Nanobody design against a bacterial 4a-hydroxytetrahydrobiopterin dehydratase

Target, bacterial 4a-hydroxytetrahydrobiopterin dehydratase: MEPWQETKNGLVKVFKLRNFLKAIDFVNDVAKIAEAQKHHPDILLHSYNQVKITSITHEEGEITCKDYDLAKEIDLLLQK

Starting nanobody, numbered sequentially along the chain: QVQLQESGGGLVQPGGSLRLSCAASGSFRSIFLMGWYRQAPGKQREQVATIGSFGHTAYADSVKGRFTISRDNAKNTVYLQMNSLKPEDTAVYYCNALALLLSGSLEDSWGQGTQVTVSS

Modelled complex:
């Protein structure tokens, strides 16, 4: 499992799913987690089965614990 | 699946306190979020307080400073300490949880509700 990377635009990770429908399922699951946490990442589905997640705390203009906690919960979606 | 059991509701005078509890049971890998919502007669259900698995909380403006949410992960139980209760807090309070099931699916589960009545 690749680690999340800190960038100037936020905490970033690209997920590669088995196919397009699984990528869509993953996006919907991320959306449920984000809505429940009232903290929403940028989500980009590209190249069929790749989903790029970027999380930053806009009101602070930086990465905060909210972003790291969201990232941890997103990683749980794909653990066995 | 996930079952939620609420307790602690009742009748209390204005200015009083109550503590709600909600225990989760059943089959799941983890619970991402637990919280309380409330619904008064003739009104829409509204969020009261939520708490994530890492302790991040959110409160409705109407209850900030008066209500405190907490969570015991070992017991899969969430608590709502309600202080300085007002008649406007009268409602049925529902426990809610977002859980990752053993199947890998997410489940948004609700309790049966517990009545809180604040009246002199």
């Amino acid at each position: 499992m690749e680690p999340w990377q800190e960038t100037k635009n936020g905490l970033v990770k690209v997920f590669k799913l088995r196919n397009f429908l699984k990528a869509i399922d993953f996006v919907n699951d991320v959306a449920k987690i984000a809505e429940a946490q009232k903290h929403h990442p940028d989500i980009l589905l590209h190249s069929y089965n790749q989903v790029k997640i970027t999380s930053i705390t806009h009101e602070e203009g930086e990465i905060t614990c909210k972003d790291y906690d969201l990232a941890k919960e997103i990683d749980l979606l794909l653990q066995k | 699946q996930v079952q939620l059991q609420e307790s602690g509701g009742g009748l209390v005078q204005p200015g009083g306190s109550l503590r709600l509890s909600c225990a989760a049971s059943g089959s799941f890998r983890s619970i991402f979020l637990m919280g309380w919502y409330r619904q008064a007669p003739g009104k829409q259900r509204e969020q009261v307080a939520t708490i994530g698995s890492f302790g991040h909380t959110a409160y409705a403006d109407s209850v900030k400073g008066r209500f405190t949410i907490s969570r015991d992960n070992a017991k899969n139980t969430v608590y709502l300490q309600m202080n300085s209760l007002k008649p406007e807090d009268t409602a049925v309070y529902y426990c809610n949880a977002l859980a990752l099931l053993l199947s890998g699916s997410l489940e948004d589960s609700w309790g049966q509700g517990t009545q809180v009545t604040v009246s002199s």

All structures here are computed, and each change in binding is a prediction rather than a measurement.

Trial 1 makes F32L and L33Y in the binder's CDR1. Phe32 lies against target Ile33, Glu73 and Leu76, and Leu33 touches target Ala36. Predicted affinity increases, and this becomes the running best. Leu32 gives up Glu73, while Tyr33 spans target Ile33, Ala36, Gln37 and Glu73 and hydrogen-bonds to Gln37. Binder Gln47 and Thr50 gain bonds to the target's Ala36 backbone. Tyrosine's reach and hydroxyl plausibly help, though the two changes are not separated.

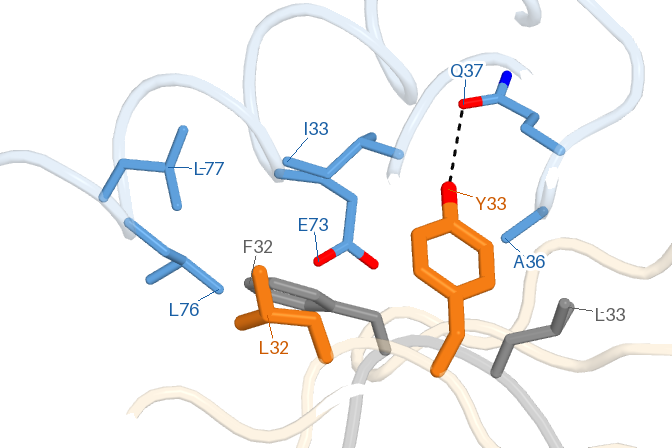
F32L and L33Y near target Ile33, Ala36, Gln37, Glu73 and Leu76, with old side chains gray, new ones orange and target residues blue. Only one of the repeated predictions is pictured each time, with dashes for its possible hydrogen bonds; the text counts only contacts that most of the models share.

Trial 2 combines Y33V with L98E in CDR3, where Leu98 rests on target Lys32 and Ile33. Predicted binding is greatly reduced, and the model cannot place the binder reliably. Valine lacks tyrosine's reach and glutamate brings charge to a nonpolar contact, so either could be responsible.

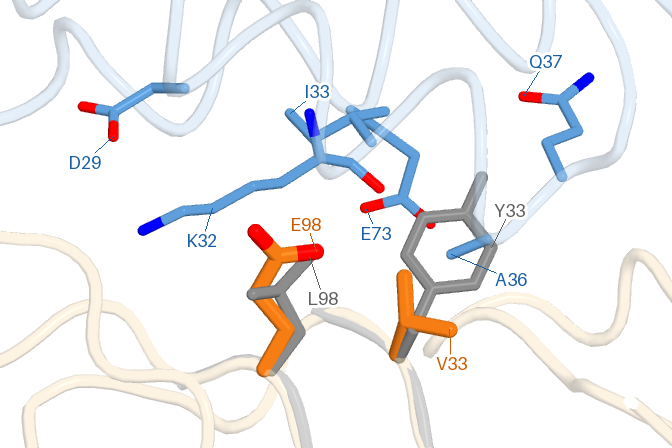
Y33V and L98E, overlaid on the earlier pose, near target Lys32, Ile33, Ala36 and Gln37.

Trial 3 tries Y33F with L106Y. Tyr33 supplies the bond to target Gln37, and CDR3 Leu106 sits against target Asp29, Lys32 and Leu77. The variant is far inferior by the score, with no dependable pose. Losing the hydroxyl at 33 may matter, as may fitting a ring into leucine's space at 106.

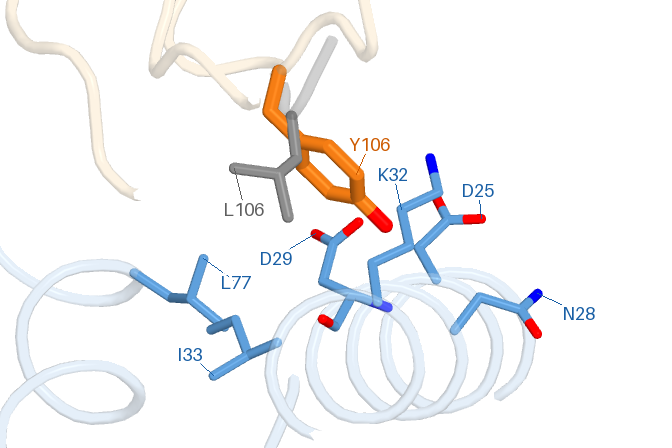
L106Y, overlaid on the earlier pose, near target Asp29, Lys32, Ile33 and Leu77.

Trial 4 changes the same two interface residues, with Y33T and L106E. Predicted affinity decreases sharply, and the binding mode is uncertain. Threonine is probably too short to replace tyrosine, and Glu106, although near target Lys32, would also face the like charge of Asp29.

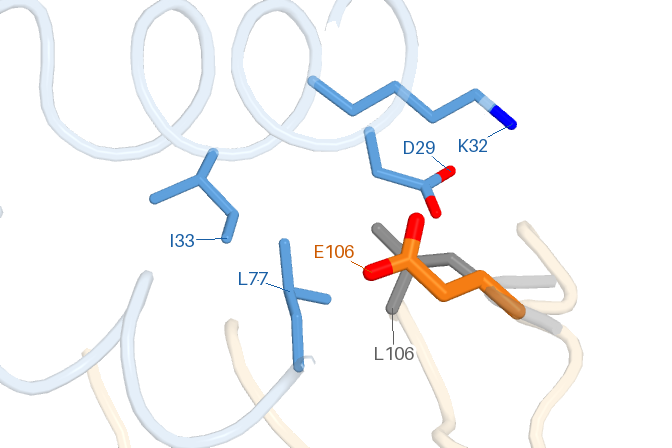
L106E, overlaid on the earlier pose, near target Asp29, Lys32, Ile33 and Leu77.

Trial 5 makes L98Q alone, at the contact with target Lys32 and Ile33. The change is predicted to be strongly deleterious, leaving no trustworthy pose. Glutamine is close to leucine in size but polar, which suggests that this spot needs a hydrophobic side chain, in keeping with trial 2.

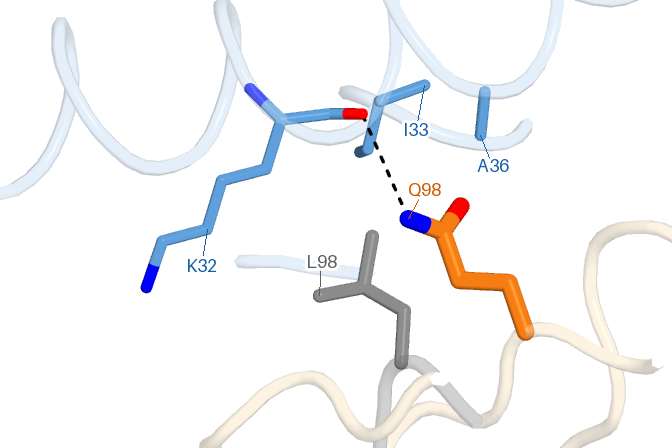
L98Q beside target Lys32, Ile33 and Ala36.

Trial 6 pairs R29S in CDR1 with L100T in CDR3. Arg29 hydrogen-bonds to the backbone of target Gln79, and Leu100 only grazes target Leu76. Predicted binding is much reduced, and the placement is unreliable. These light contacts hardly explain so large a loss; an effect on loop shape is possible.

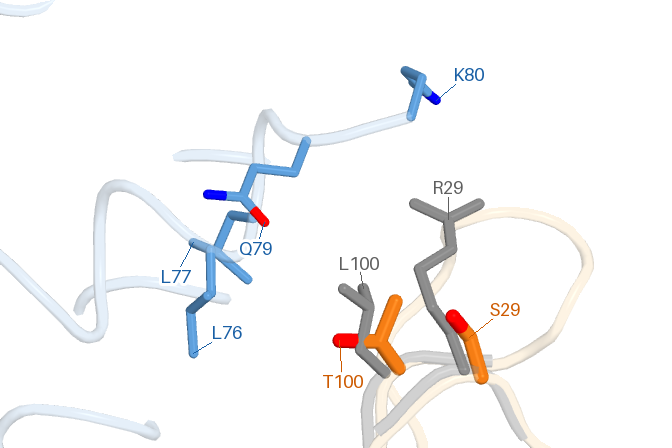
R29S and L100T, overlaid on the earlier pose, near target Leu76, Leu77, Gln79 and Lys80.

Trial 7 makes S30R at a CDR1 position with no consistent target contact. The change is predicted to be beneficial and joins the running best. Arg30 lies on target Leu76 and hydrogen-bonds to the backbone of Leu76, Gln79 and Lys80, while Arg29 loses its bond to Gln79. Binder Leu32 leaves Leu76, and Leu106 gains target Ile33 and a backbone bond to Lys32. Arginine likely suits the exposed carbonyls at the end of the target's helix.

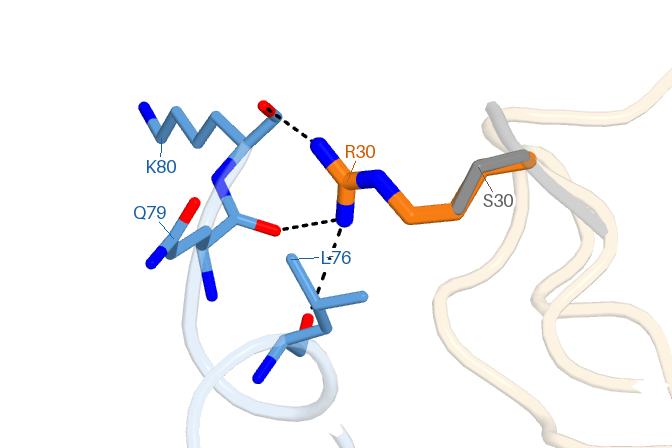
S30R beside target Leu76, Gln79 and Lys80.

Trial 8 combines Y33R with F54Y in CDR2. Tyr33 bonds to target Gln37, and Phe54 covers target Lys72, Glu73 and Leu76. Predicted affinity decreases steeply, and no convincing complex emerges. Arginine may be a poor substitute for the ring at 33, or the added hydroxyl at 54 may not fit.

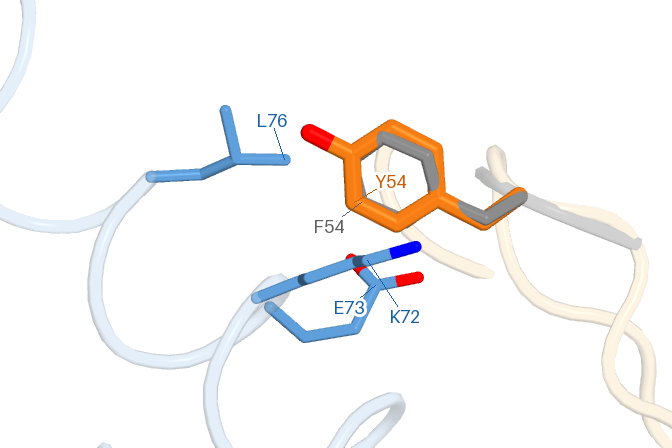
F54Y, overlaid on the earlier pose, beside target Lys72, Glu73 and Leu76.

Trial 9 makes R29F and F54V. Arg29 now only brushes target Gln79 and Lys80, while Phe54 has its broad contact with Lys72, Glu73 and Leu76. By the score, the variant is far inferior. Phe29 touches Lys80, and Val54 makes a backbone bond to Glu73 but loses the ring's packing. Binder Tyr33 and Leu106 also lose target Ile33. The smaller side chain at 54 is a likely cause, though R29F may contribute.

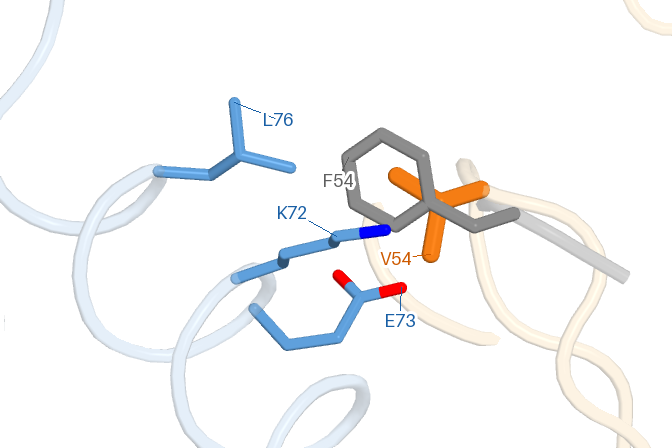
F54V beside target Lys72, Glu73 and Leu76.

Trial 10 makes A58H in CDR2, where alanine touches target Lys38. Predicted binding is improved, and His58 is carried forward. It keeps the Lys38 contact, while binder Gln47 gains a bond to the target's Glu35 backbone and Thr50 settles against Ala36; Tyr33 loses target Ile33. The benefit may come from how histidine seats its neighbors.

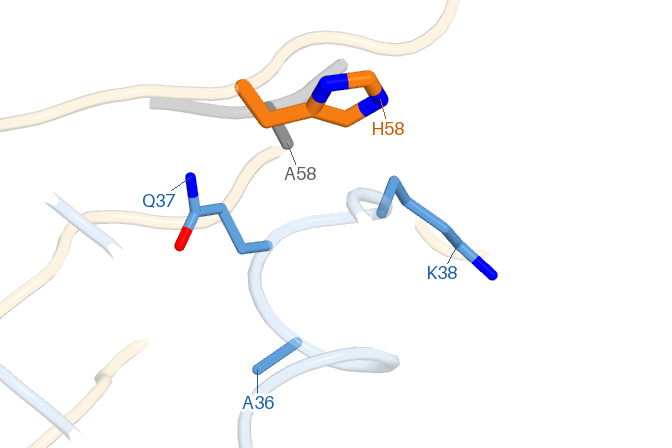
A58H beside target Ala36, Gln37 and Lys38.

Trial 11 replaces that histidine on target Lys38, with H58V. Predicted affinity decreases. Val58 touches both Gln37 and Lys38, but the bond from binder Gln47 to Glu35 and the packing of Thr50 on Ala36 disappear. Neither alanine nor valine supports these contacts, which strengthens the case for an indirect role of histidine.

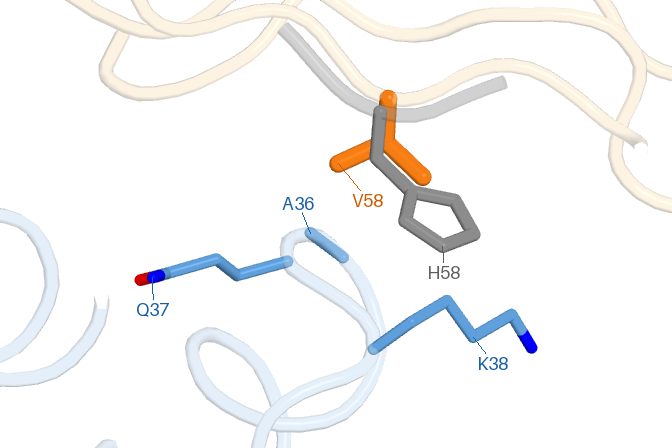
H58V beside target Ala36, Gln37 and Lys38.

Trial 12 makes Y33W alone. Tyr33 at this point contacts target Ala36, Gln37 and Glu73 and retains its bond to Gln37. The change is predicted to be highly deleterious, and the pose becomes uncertain. Being aromatic seems insufficient: tryptophan is wider and cannot put a hydroxyl in the same place.

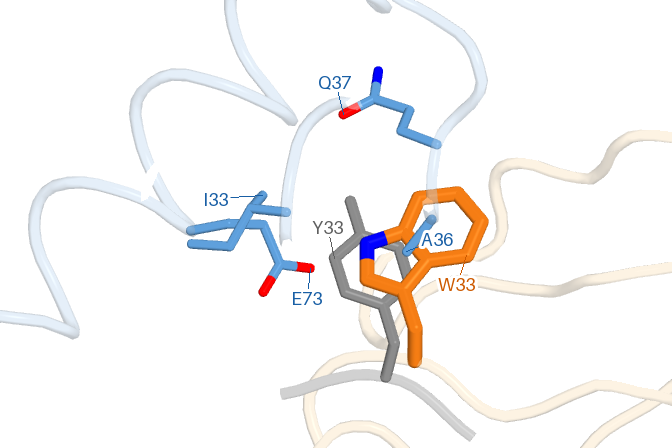
Y33W among target Ile33, Ala36, Gln37 and Glu73.

Trial 13 makes G52T in CDR2, where glycine makes only glancing contact with target Glu73. Predicted binding is greatly reduced, with no reliable placement. There may be no room for a side chain, or the loop may need a backbone shape that glycine allows.

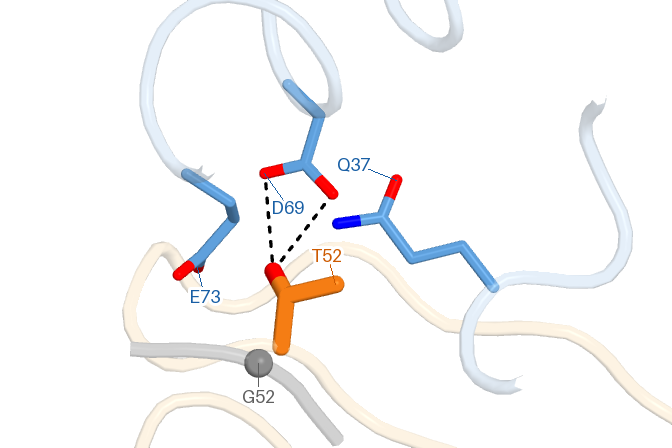
G52T near target Gln37, Asp69 and Glu73.

Trial 14 makes Y33K, exchanging the ring that lies on target Ala36, Gln37 and Glu73. The result is far inferior by the score, and the model settles on no credible pose. A possible salt bridge to Glu73 apparently does not make up for tyrosine's flat packing surface and its bond to Gln37.

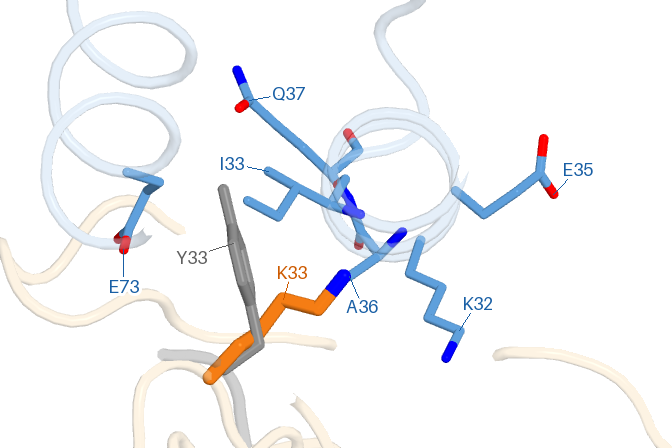
Y33K, overlaid on the earlier pose, among target Ile33, Ala36, Gln37 and Glu73.

Trial 15 makes G52I at the glycine next to target Glu73. Predicted affinity decreases greatly, again without a dependable pose. Polar threonine and nonpolar isoleucine fare alike, which points to bulk or backbone constraint rather than polarity. Both are beta-branched, so smaller side chains remain untested.

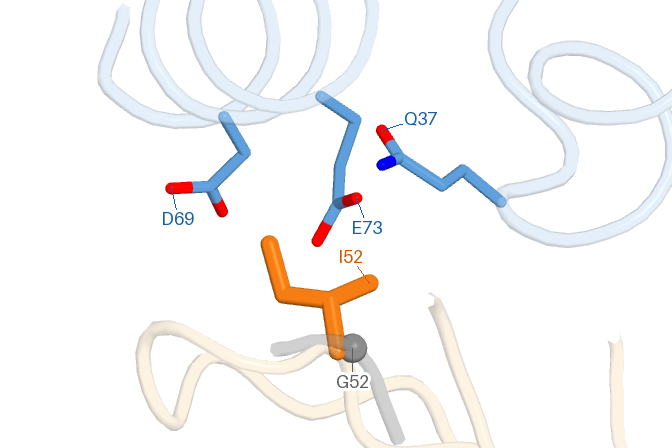
G52I near target Gln37, Asp69 and Glu73.

Trial 16 makes L106F. Leu106 nestles among target Asp29, Lys32, Ile33 and Leu77, and its backbone bonds to Lys32. Predicted binding is severely reduced, and the complex is poorly defined. Since phenylalanine is also hydrophobic, the site probably selects for leucine's size and shape, consistent with the tyrosine and glutamate variants.

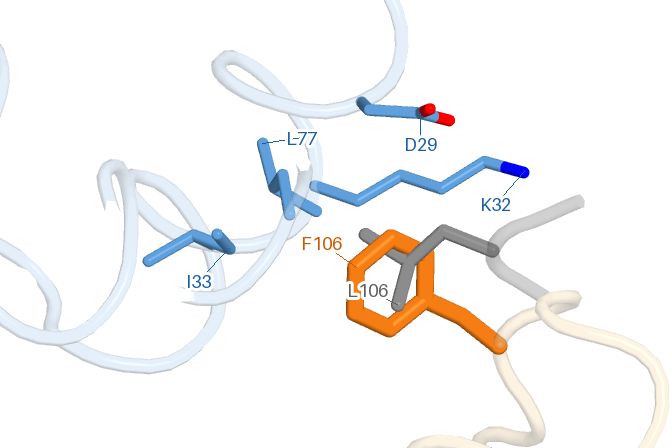
L106F among target Asp29, Lys32, Ile33 and Leu77.

Trial 17 combines H56Q in CDR2 with D108N in CDR3. His56 touches target Gln37 and Asp69, and Asp108 has no lasting contact. The pair is predicted to be beneficial and enters the running best. Gln56 leaves Gln37, keeps Asp69 and hydrogen-bonds to Glu73, while Asn108 just reaches target Lys32. A neutral donor should suit the acidic patch, but removing the charge at 108 could also contribute.

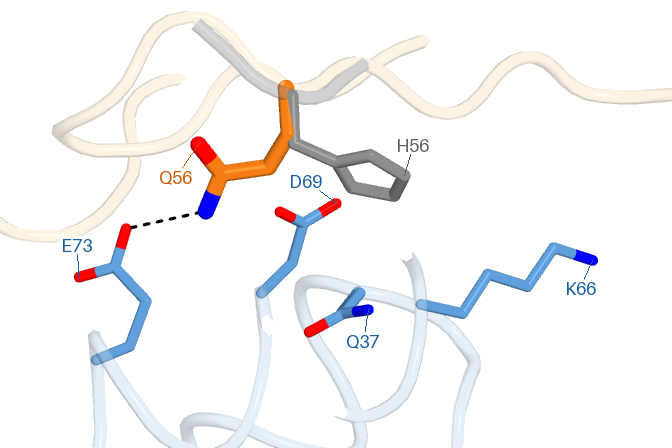
H56Q near target Gln37, Lys66, Asp69 and Glu73.

Trial 18 makes L32P and Q56D. Leu32 rests on target Ile33, and Gln56 contacts Asp69 and bonds to Glu73. Predicted affinity decreases sharply. Pro32 loses Ile33 and only skims Glu73, and Asp56 bonds to Gln37 but sits close to the like charge of Asp69. Binder Arg30 gains a salt bridge to Glu73, while Gln47 loses its bond to Glu35 and Ser53 its backbone bond to Glu73. Charge repulsion and a proline-distorted CDR1 are both plausible causes.

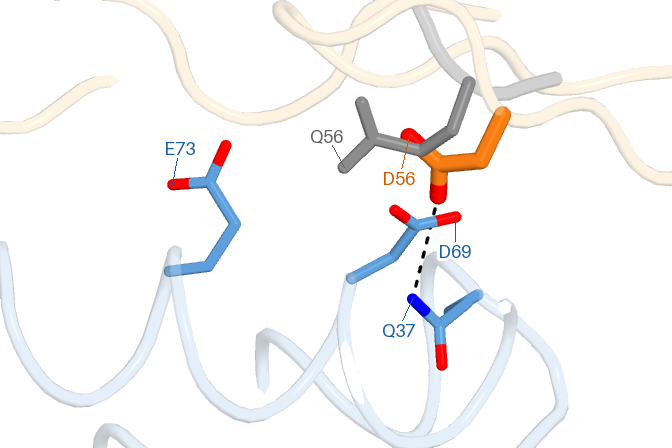
Q56D near target Gln37, Asp69 and Glu73.

The best design overall comes from trial 17 and carries S30R, F32L, L33Y, H56Q, A58H and D108N. It is far superior to the start by the score, and its interface is modelled with confidence.

Final nanobody: QVQLQESGGGLVQPGGSLRLSCAASGSFRRILYMGWYRQAPGKQREQVATIGSFGQTHYADSVKGRFTISRDNAKNTVYLQMNSLKPEDTAVYYCNALALLLSGSLENSWGQGTQVTVSS

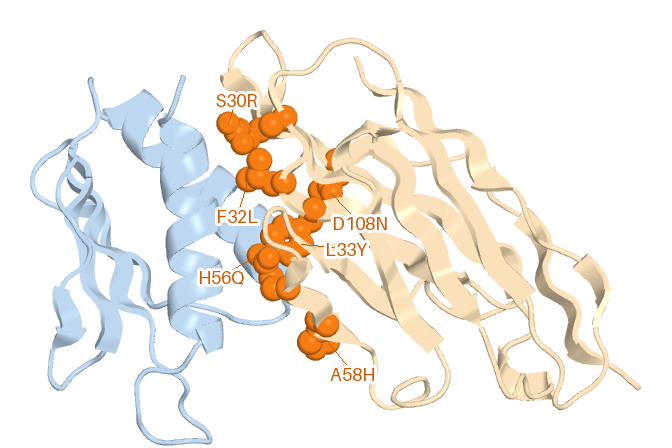
The final complex, with the target pale blue, the binder pale orange and side chains that differ from the start as orange spheres.

For this target, the predictions favor closely fitted hydrophobic side chains on its helices, with hydrogen bonds around them. Leucines at binder positions 32, 98 and 106 cover target Ile33, with Leu98 and Leu106 also on Lys32. Tyr33 packs on target Ala36, Gln37 and Glu73 and bonds to Gln37, and Phe54 covers Lys72, Glu73 and Leu76. Arg30 is favored near target Leu76, although only its packing, and not its earlier hydrogen bonds, persists in the final model. Neutral donors, Ser53 and Gln56, serve target Glu73. His58 lies on target Lys38, beside the bonds that framework Gln47 makes to the Glu35 and Ala36 backbone and Thr50 makes to that of Ala36.

The clearest things to avoid, from single changes, are tryptophan or lysine at 33, branched side chains in place of Gly52, valine at 58, polar glutamine at 98 and a phenyl ring at 106. With less certainty, because they come from paired changes, the predictions also disfavor a small side chain at 54, proline at 32 and acidic residues facing target Asp29 or Asp69.